A glutamate on one of the target's helices is the focal point of this site, where a tyrosine, an arginine and a lysine from the starting antibody converge. The target is a Rho termination factor N-terminal domain-containing protein from Macrococcus, possibly just one domain of it.

Target sequence: MLGKVLGNFTDRLNEALSYVADDLYHTTDKERFDELASDKNATGEVLVKALTLAELKSLAEKHNIEVPSKIKRDDLEGLIEGELYGDVE

Starting antibody Fv: VH: QVQLQESGPGLVKPSETLSLTCAVSGYSISSRGRWGWIRQPPGKGLEWIGSIWYFGVTYYNPSLKSRVTISVDTSKNQFSLKLSSVTAADTAVYYCAGSVDLRYILENWGQGTLVTVSS VL: QSVLTQPPSVSAAPGQKVTISCSGSSSKTLGRAVSWYQQLPGTAPKLLIYDSSKRPSGIPDRFSGSKSGTSATLGITGLQTGDEADYYCGTRDKDKNWVFGGGTKLEIK

Co-folded model of the target and the binder:
Amino acid sequence: MLGKVLGNFTDRLNEALSYVADDLYHTTDKERFDELASDKNATGEVLVKALTLAELKSLAEKHNIEVPSKIKRDDLEGLIEGELYGDVE
Amino acid sequence: QVQLQESGPGLVKPSETLSLTCAVSGYSISSRGRWGWIRQPPGKGLEWIGSIWYFGVTYYNPSLKSRVTISVDTSKNQFSLKLSSVTAADTAVYYCAGSVDLRYILENWGQGTLVTVSS
Amino acid sequence: QSVLTQPPSVSAAPGQKVTISCSGSSSKTLGRAVSWYQQLPGTAPKLLIYDSSKRPSGIPDRFSGSKSGTSATLGITGLQTGDEADYYCGTRDKDKNWVFGGGTKLEIK
């Protein structure tokens, strides 16, 4: 899952990772993503949001990922996630 | 348990199209995953043919790309290989394989099927 | 010819250890995670190591993997006759294509 960071935070599940606004957030943990995307987290503020289709297309262009025509938002997210994180140690 | 099984003709004539199907059980192919075809000529190494993402995007080995089509049939929970204009050099054991996540690994394999290209 | 180079064969006695190398032509060829596959005689390949060094569930800890620079290494300790197999490394190349090494036959003498 990919999100845009809206406010500064340190990930309580990985204290070595700190985020600032406009950073790209990645997790395989849907529950963690939903927690950060709601006001029910420890800060009480919405810290990430899901990327729109337009934002995902911009992200793909930035990383030289070819976007298939008529791709659905969730499928484009999966493509970018695989390209950026699918072979990282 | 995710299980993969190849099926298709064991004998194909030169210049014809090799056509194989991989049946997936224990997992919905429309769920997250990446599926692929690998071949192995008798006594030789593994050669990746191509892969397809659960949403239909494909990647093909450049040496085969002009002759290869990989597709999914979600209604049958299957994915397939077509290799056109075959020659004796295409004689091999054909494997389907895949992963149920976004990692570039081949964690589940079929048992393989021998395809012989001969007159 | 394979982009990833492996020795064609290695041999050792039961109980010994062996390493199998997987070399790219440059550090960029092996800039991505490497996985290893075991193919027992007459069977399909099986995932043995992923993310260069991690074992799937069910793979004993006498199998290990590492990666440095232009080379990845599979290590096997406490060799058993049942380890006699072909071993392949695999990775994604810079053009997003999958690639296997040429394979290494392990003989137990």

HC and LC mark the antibody's heavy and light chains, each numbered sequentially. Every structure and outcome here comes from computation, with no affinity measured. Each round modifies the parent sequence, the best design so far.

At the start, HC Y59, HC Y104, LC R92 and LC K96 meet that glutamate, target E83. CDR-H2 lies against target P68, D75, L79 and G82, while LC side chains pair with the acidic tail at target D87 and E89.

## Round 1: LC K96→R

With LC K96→R, the design is predicted to roughly match the parent sequence. In CDR-L3, the lysine packs against target E83 and forms a salt bridge with it. Arginine keeps the bridge and trades the packing for hydrogen bonds to the target backbone at H63 and N64, apparently an even exchange. The swap is not kept.

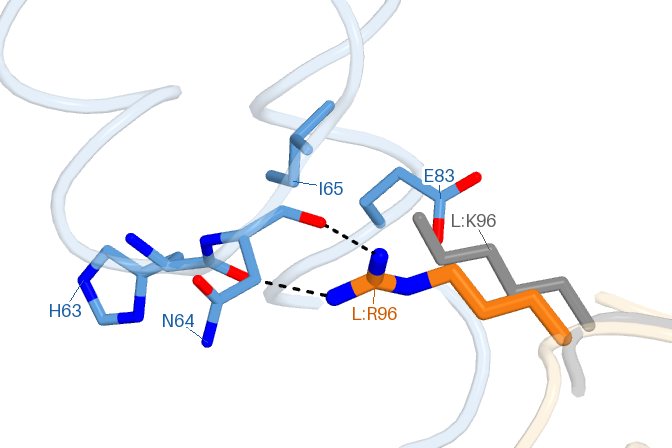
LC K96→R near target H63, N64, I65 and E83, with the old side chain gray, the new one orange and target residues blue. These views use one predicted model apiece and draw its polar contacts as dashes; only those that persist from model to model count as bonds in the text.

## Round 2: HC R32→Y

Adding HC R32→Y should make binding tighter, by prediction. The CDR-H1 arginine only grazes target G78 and E81, whereas tyrosine packs on G78. Glycine leaves the helix surface exposed, which probably suits a flat ring. HC Y104 loses its packing on target D87, and LC R92 its hydrogen bond to the target E83 backbone, yet this becomes the parent sequence.

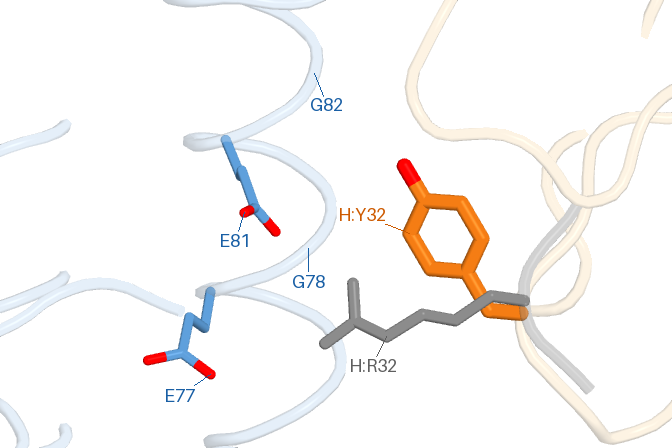
HC R32→Y beside target E77, G78, E81 and G82.

## Round 3: HC V57→M

Predicted affinity for the HC V57→M variant goes down sharply. The CDR-H2 valine rests on target P68, and with methionine no reliable complex emerges. Both are hydrophobic, so the longer, more flexible chain may simply fit the proline poorly. Valine stays.

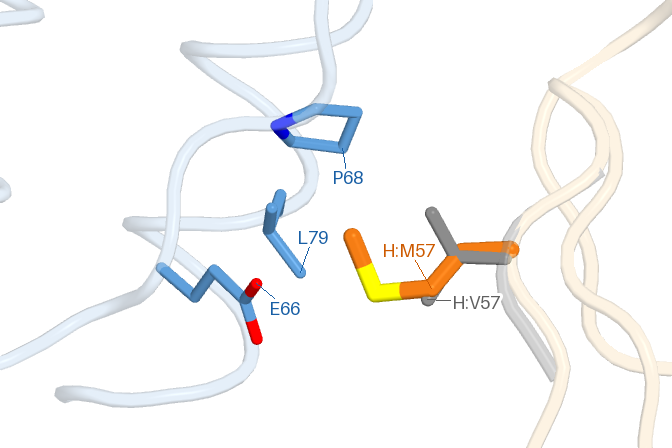
HC V57→M overlaid on the parent pose, with target E66, P68 and L79.

## Round 4: HC F55→I

The modelled effect of HC F55→I is strongly detrimental. In CDR-H2, the phenylalanine covers target I71, D75 and L79, a largely hydrophobic patch. The isoleucine variant has no dependable placement, perhaps because a smaller, branched side chain cannot span all three. The swap is dropped.

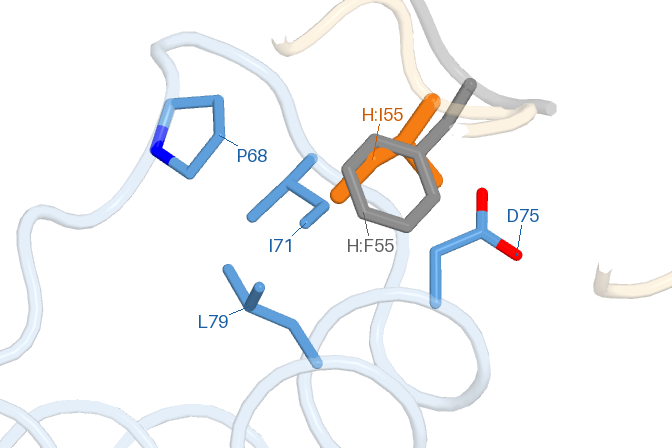
HC F55→I on the parent pose, with target P68, I71, D75 and L79.

## Round 5: HC W53→D

Given HC W53→D, computed binding drops steeply. The CDR-H2 tryptophan packs on target L79, and the aspartate variant fails to dock convincingly. Removing a large ring and bringing negative charge to an acidic surface could both contribute. Tryptophan remains.

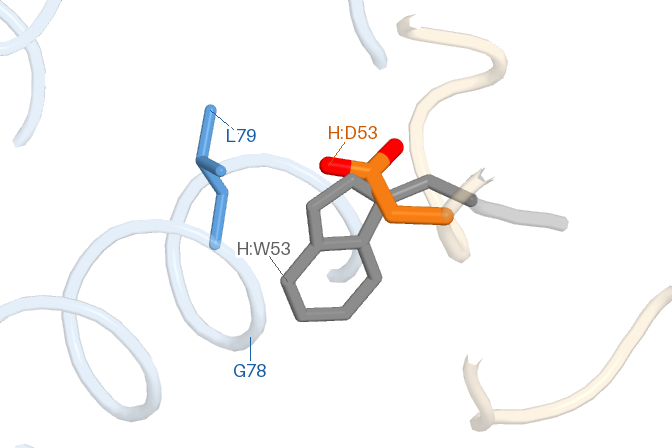
HC W53→D superimposed on the parent pose near target G78 and L79.

## Round 6: LC K96→Y

Binding-wise, the LC K96→Y variant is predicted to be badly impaired. Tyrosine cannot replace the lysine's salt bridge to target E83, and the model finds no trustworthy arrangement. Since arginine is tolerated here, positive charge looks like the requirement. The parent sequence stands.

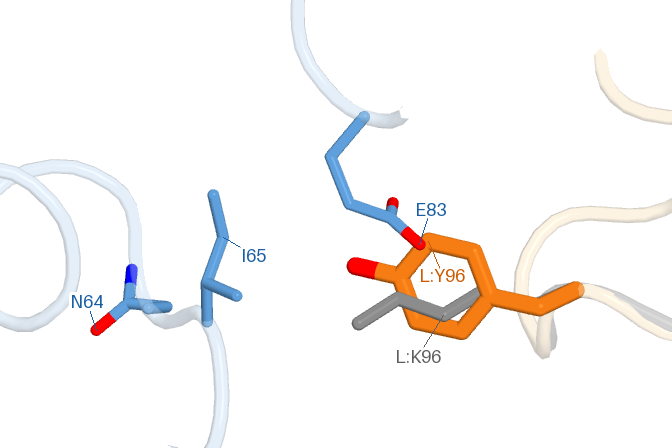
LC K96→Y on the parent pose, with target N64, I65 and E83.

## Round 7: HC Y54→R

With HC Y54→R, the design is expected to underperform the parent sequence by a wide margin. This CDR-H2 tyrosine packs on target D75 and hydrogen-bonds to it. Arginine could in principle pair with the aspartate, but the complex becomes uncertain, suggesting that charge cannot replace the ring's fit. The swap is discarded.

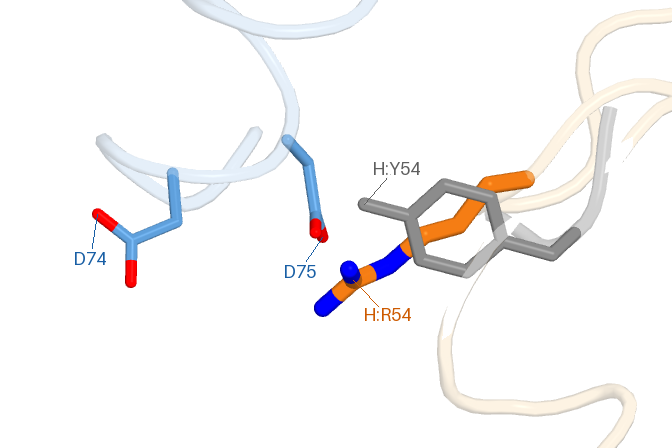
HC Y54→R overlaid on the parent pose beside target D74 and D75.

## Round 8: HC F55→W and LC K96→R

Adding HC F55→W and LC K96→R should make predicted binding much weaker. No credible pose remains to compare with the old contacts, HC F55 on target I71, D75 and L79 and LC K96 on target E83. The arginine is neutral in round 1, so an oversized tryptophan is the likelier cause, though it is not tested alone. Neither is kept.

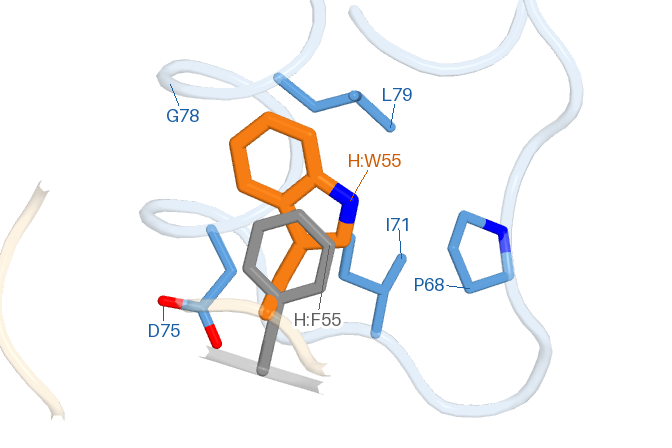
HC F55→W on the parent pose, with target P68, I71, D75, G78 and L79.

## Round 9: HC Y32→G

Predicted affinity for the HC Y32→G variant falls a long way. Glycine removes the ring that lies on target G78, and the binder no longer finds a clear placement. Even the original arginine supports a complex, so some bulk seems necessary here. Tyrosine stays.

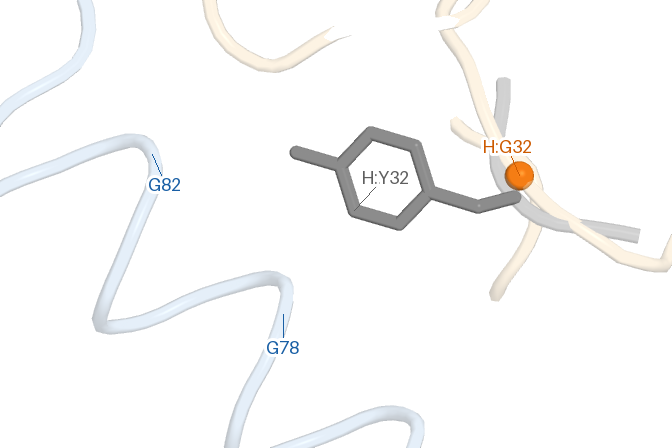
HC Y32→G superimposed on the parent pose near target G78 and G82.

## Round 10: HC Y104→T

The computed effect of HC Y104→T is very unfavorable. The CDR-H3 tyrosine packs on target G82 and G86, and its backbone hydrogen-bonds to that of G86. Threonine could offer the same backbone bond, yet gives no convincing complex. Its short, branched side chain may lack the reach. The swap is dropped.

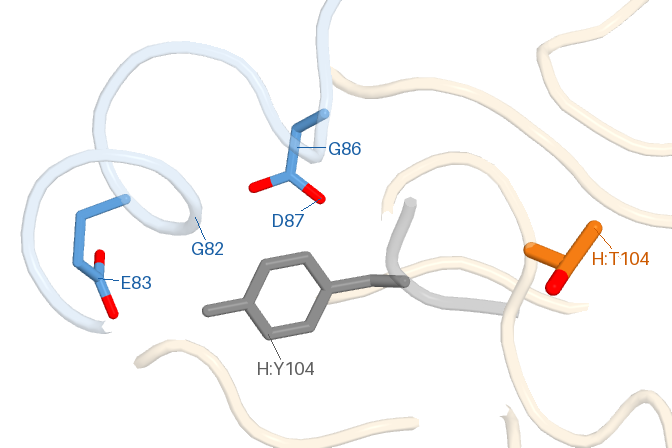
HC Y104→T on the parent pose, with target G82, E83, G86 and D87.

## Round 11: HC Y104→Q and LC K96→R

Given HC Y104→Q and LC K96→R, predicted binding rises. Glutamine retains the backbone bond to target G86, packs on G86 and D87, and replaces packing on G82 with a hydrogen bond to its backbone. Arginine keeps the salt bridge and packing at target E83, adding packing on I65 and a hydrogen bond to the H63 backbone.

Elsewhere, HC Y32 gains a hydrogen bond to the target G78 backbone, and HC W53 now packs on and hydrogen-bonds to target E83. This richer polar network may explain the gain, which cannot be assigned to either swap alone. Both enter the parent sequence.

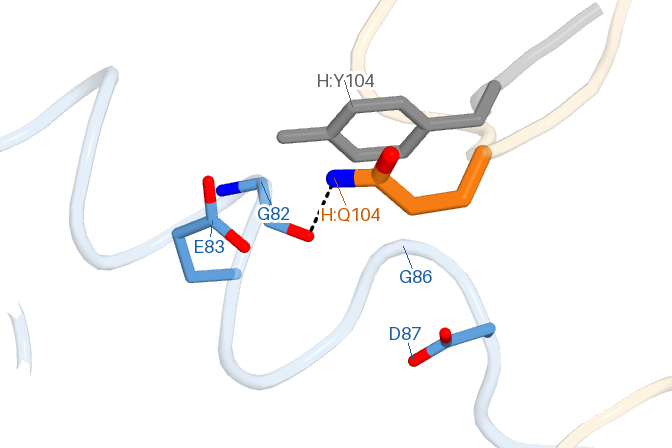
HC Y104→Q among target G82, E83, G86 and D87.

## Round 12: HC F55→Y

The HC F55→Y variant is modelled as severely impaired in binding. Only a hydroxyl is added to the ring on target I71, D75 and L79, but the docking becomes unreliable. The patch may have no room or partner for that polar group. Phenylalanine remains.

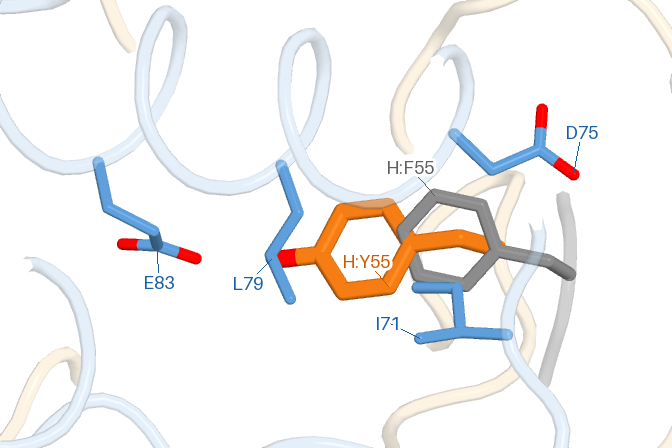
HC F55→Y overlaid on the parent pose, with target I71, D75, L79 and E83.

## Round 13: LC R96→E

With LC R96→E, the predicted standing is far below the parent sequence. Arginine engages target H63, I65 and E83, while glutamate yields no well-defined complex. Turning a salt bridge into likely repulsion fits the preference for positive charge here. Arginine stays.

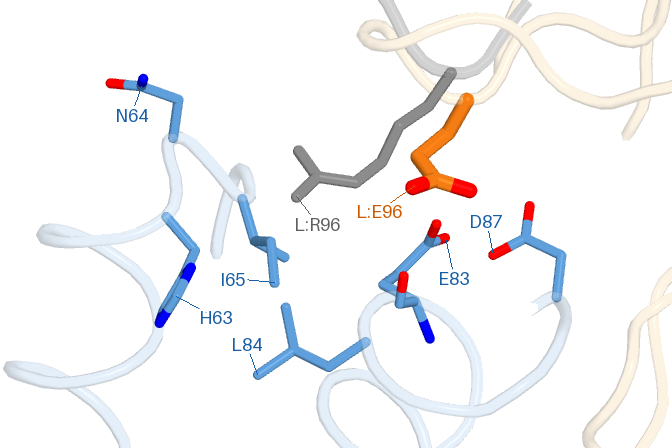
LC R96→E on the parent pose, with target H63, N64, I65, E83, L84 and D87.

## Round 14: HC Y59→L and HC Q104→Y

Adding HC Y59→L and HC Q104→Y is expected to weaken binding greatly. In CDR-H2, Y59 packs on and hydrogen-bonds to target E83, while leucine makes no lasting contact. The restored Y104 gives up glutamine's bond to the target G82 backbone, but hydrogen-bonds to E83, packs on G82, E83 and G86, and keeps the G86 backbone bond.

HC Y32 loses its bond to target G78. HC W53 loses its bond to target E83 and its packing on G82, picking up G78 instead. Earlier parents tolerate Y104, which points toward the leucine without isolating it. Neither swap is kept.

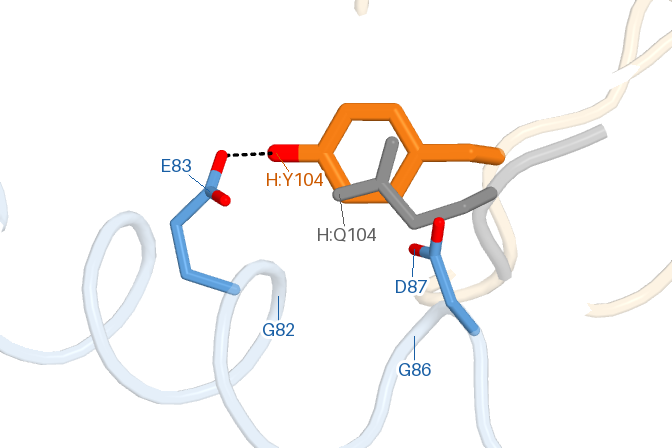
HC Q104→Y beside target G82, E83, G86 and D87.

## Round 15: HC Y54→I and LC R92→Y

Predicted affinity for the variant with HC Y54→I and LC R92→Y goes down markedly. Isoleucine cannot reproduce the tyrosine's hydrogen bond to target D75. In CDR-L3, R92 bridges target E83 and D87 and bonds to the E83 backbone, and tyrosine lacks its charge. No reliable pose results, and either loss could be responsible. Both are discarded.

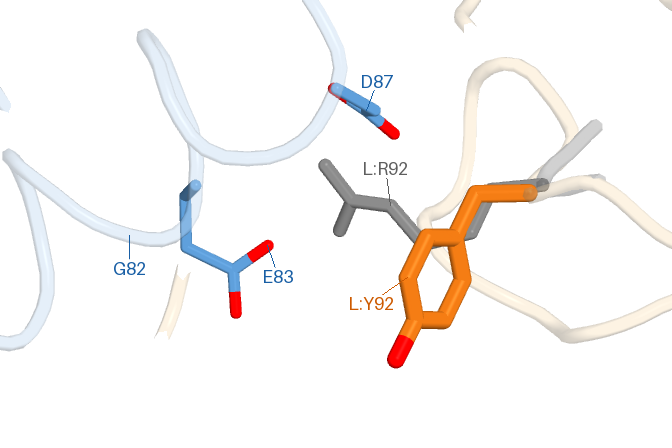
LC R92→Y superimposed on the parent pose near target G82, E83 and D87.

## Round 16: HC F55→K

The predicted effect of HC F55→K is heavily detrimental. Lysine might reach target D75, but it replaces the ring on I71 and L79 with a flexible, charged chain, and no credible complex forms. This patch appears to need phenylalanine's size and nonpolar character together. The parent sequence is unchanged.

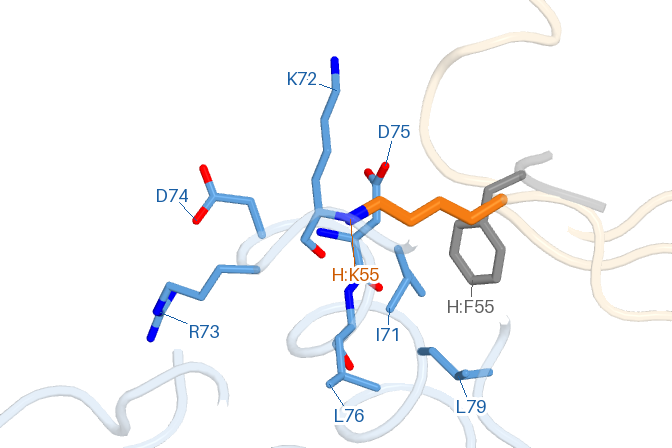
HC F55→K on the parent pose, with target I71 through L76 and L79.

## What this target wants

The best design comes from round 11 and carries HC R32→Y, HC Y104→Q and LC K96→R. It is predicted to bind far better than the start, with moderate confidence in the modelled interface.

Final sequence: VH: QVQLQESGPGLVKPSETLSLTCAVSGYSISSYGRWGWIRQPPGKGLEWIGSIWYFGVTYYNPSLKSRVTISVDTSKNQFSLKLSSVTAADTAVYYCAGSVDLRQILENWGQGTLVTVSS VL: QSVLTQPPSVSAAPGQKVTISCSGSSSKTLGRAVSWYQQLPGTAPKLLIYDSSKRPSGIPDRFSGSKSGTSATLGITGLQTGDEADYYCGTRDKDRNWVFGGGTKLEIK

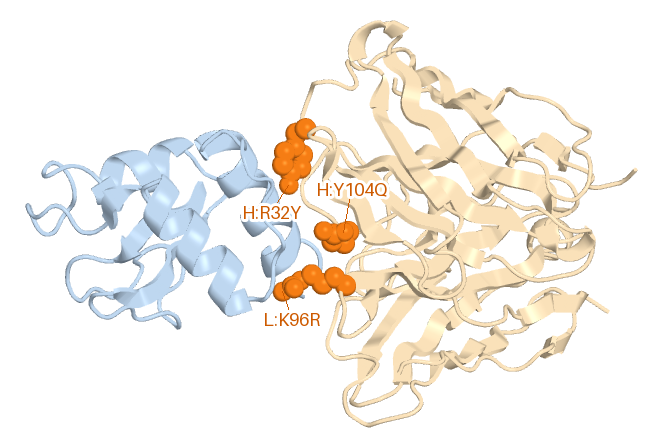
The final complex, with the target pale blue, the binder pale orange and side chains that differ from the start as orange spheres.

The predictions favor surrounding target E83 with positive charge from LC R92 and R96 and hydrogen bonds from HC W53 and Y59. Along the exposed glycines, they favor HC Y32 on target G78 and a long side chain at HC 104, best as glutamine alongside LC R96. The acidic tail is held by LC R32, A33, S52 and K67, and HC L102 packs on target E81 and G86, though none of these is varied.

CDR-H2 appears to need exact shapes: HC F55 on target I71, D75 and L79, HC Y54 on D75, and compact HC V57 on P68. The predictions argue against any tested replacement of HC F55, shrinking HC 32 or 104 to glycine or threonine respectively, acidic residues at HC 53 or LC 96, and trading contacting rings for positive charge merely because the target is acidic.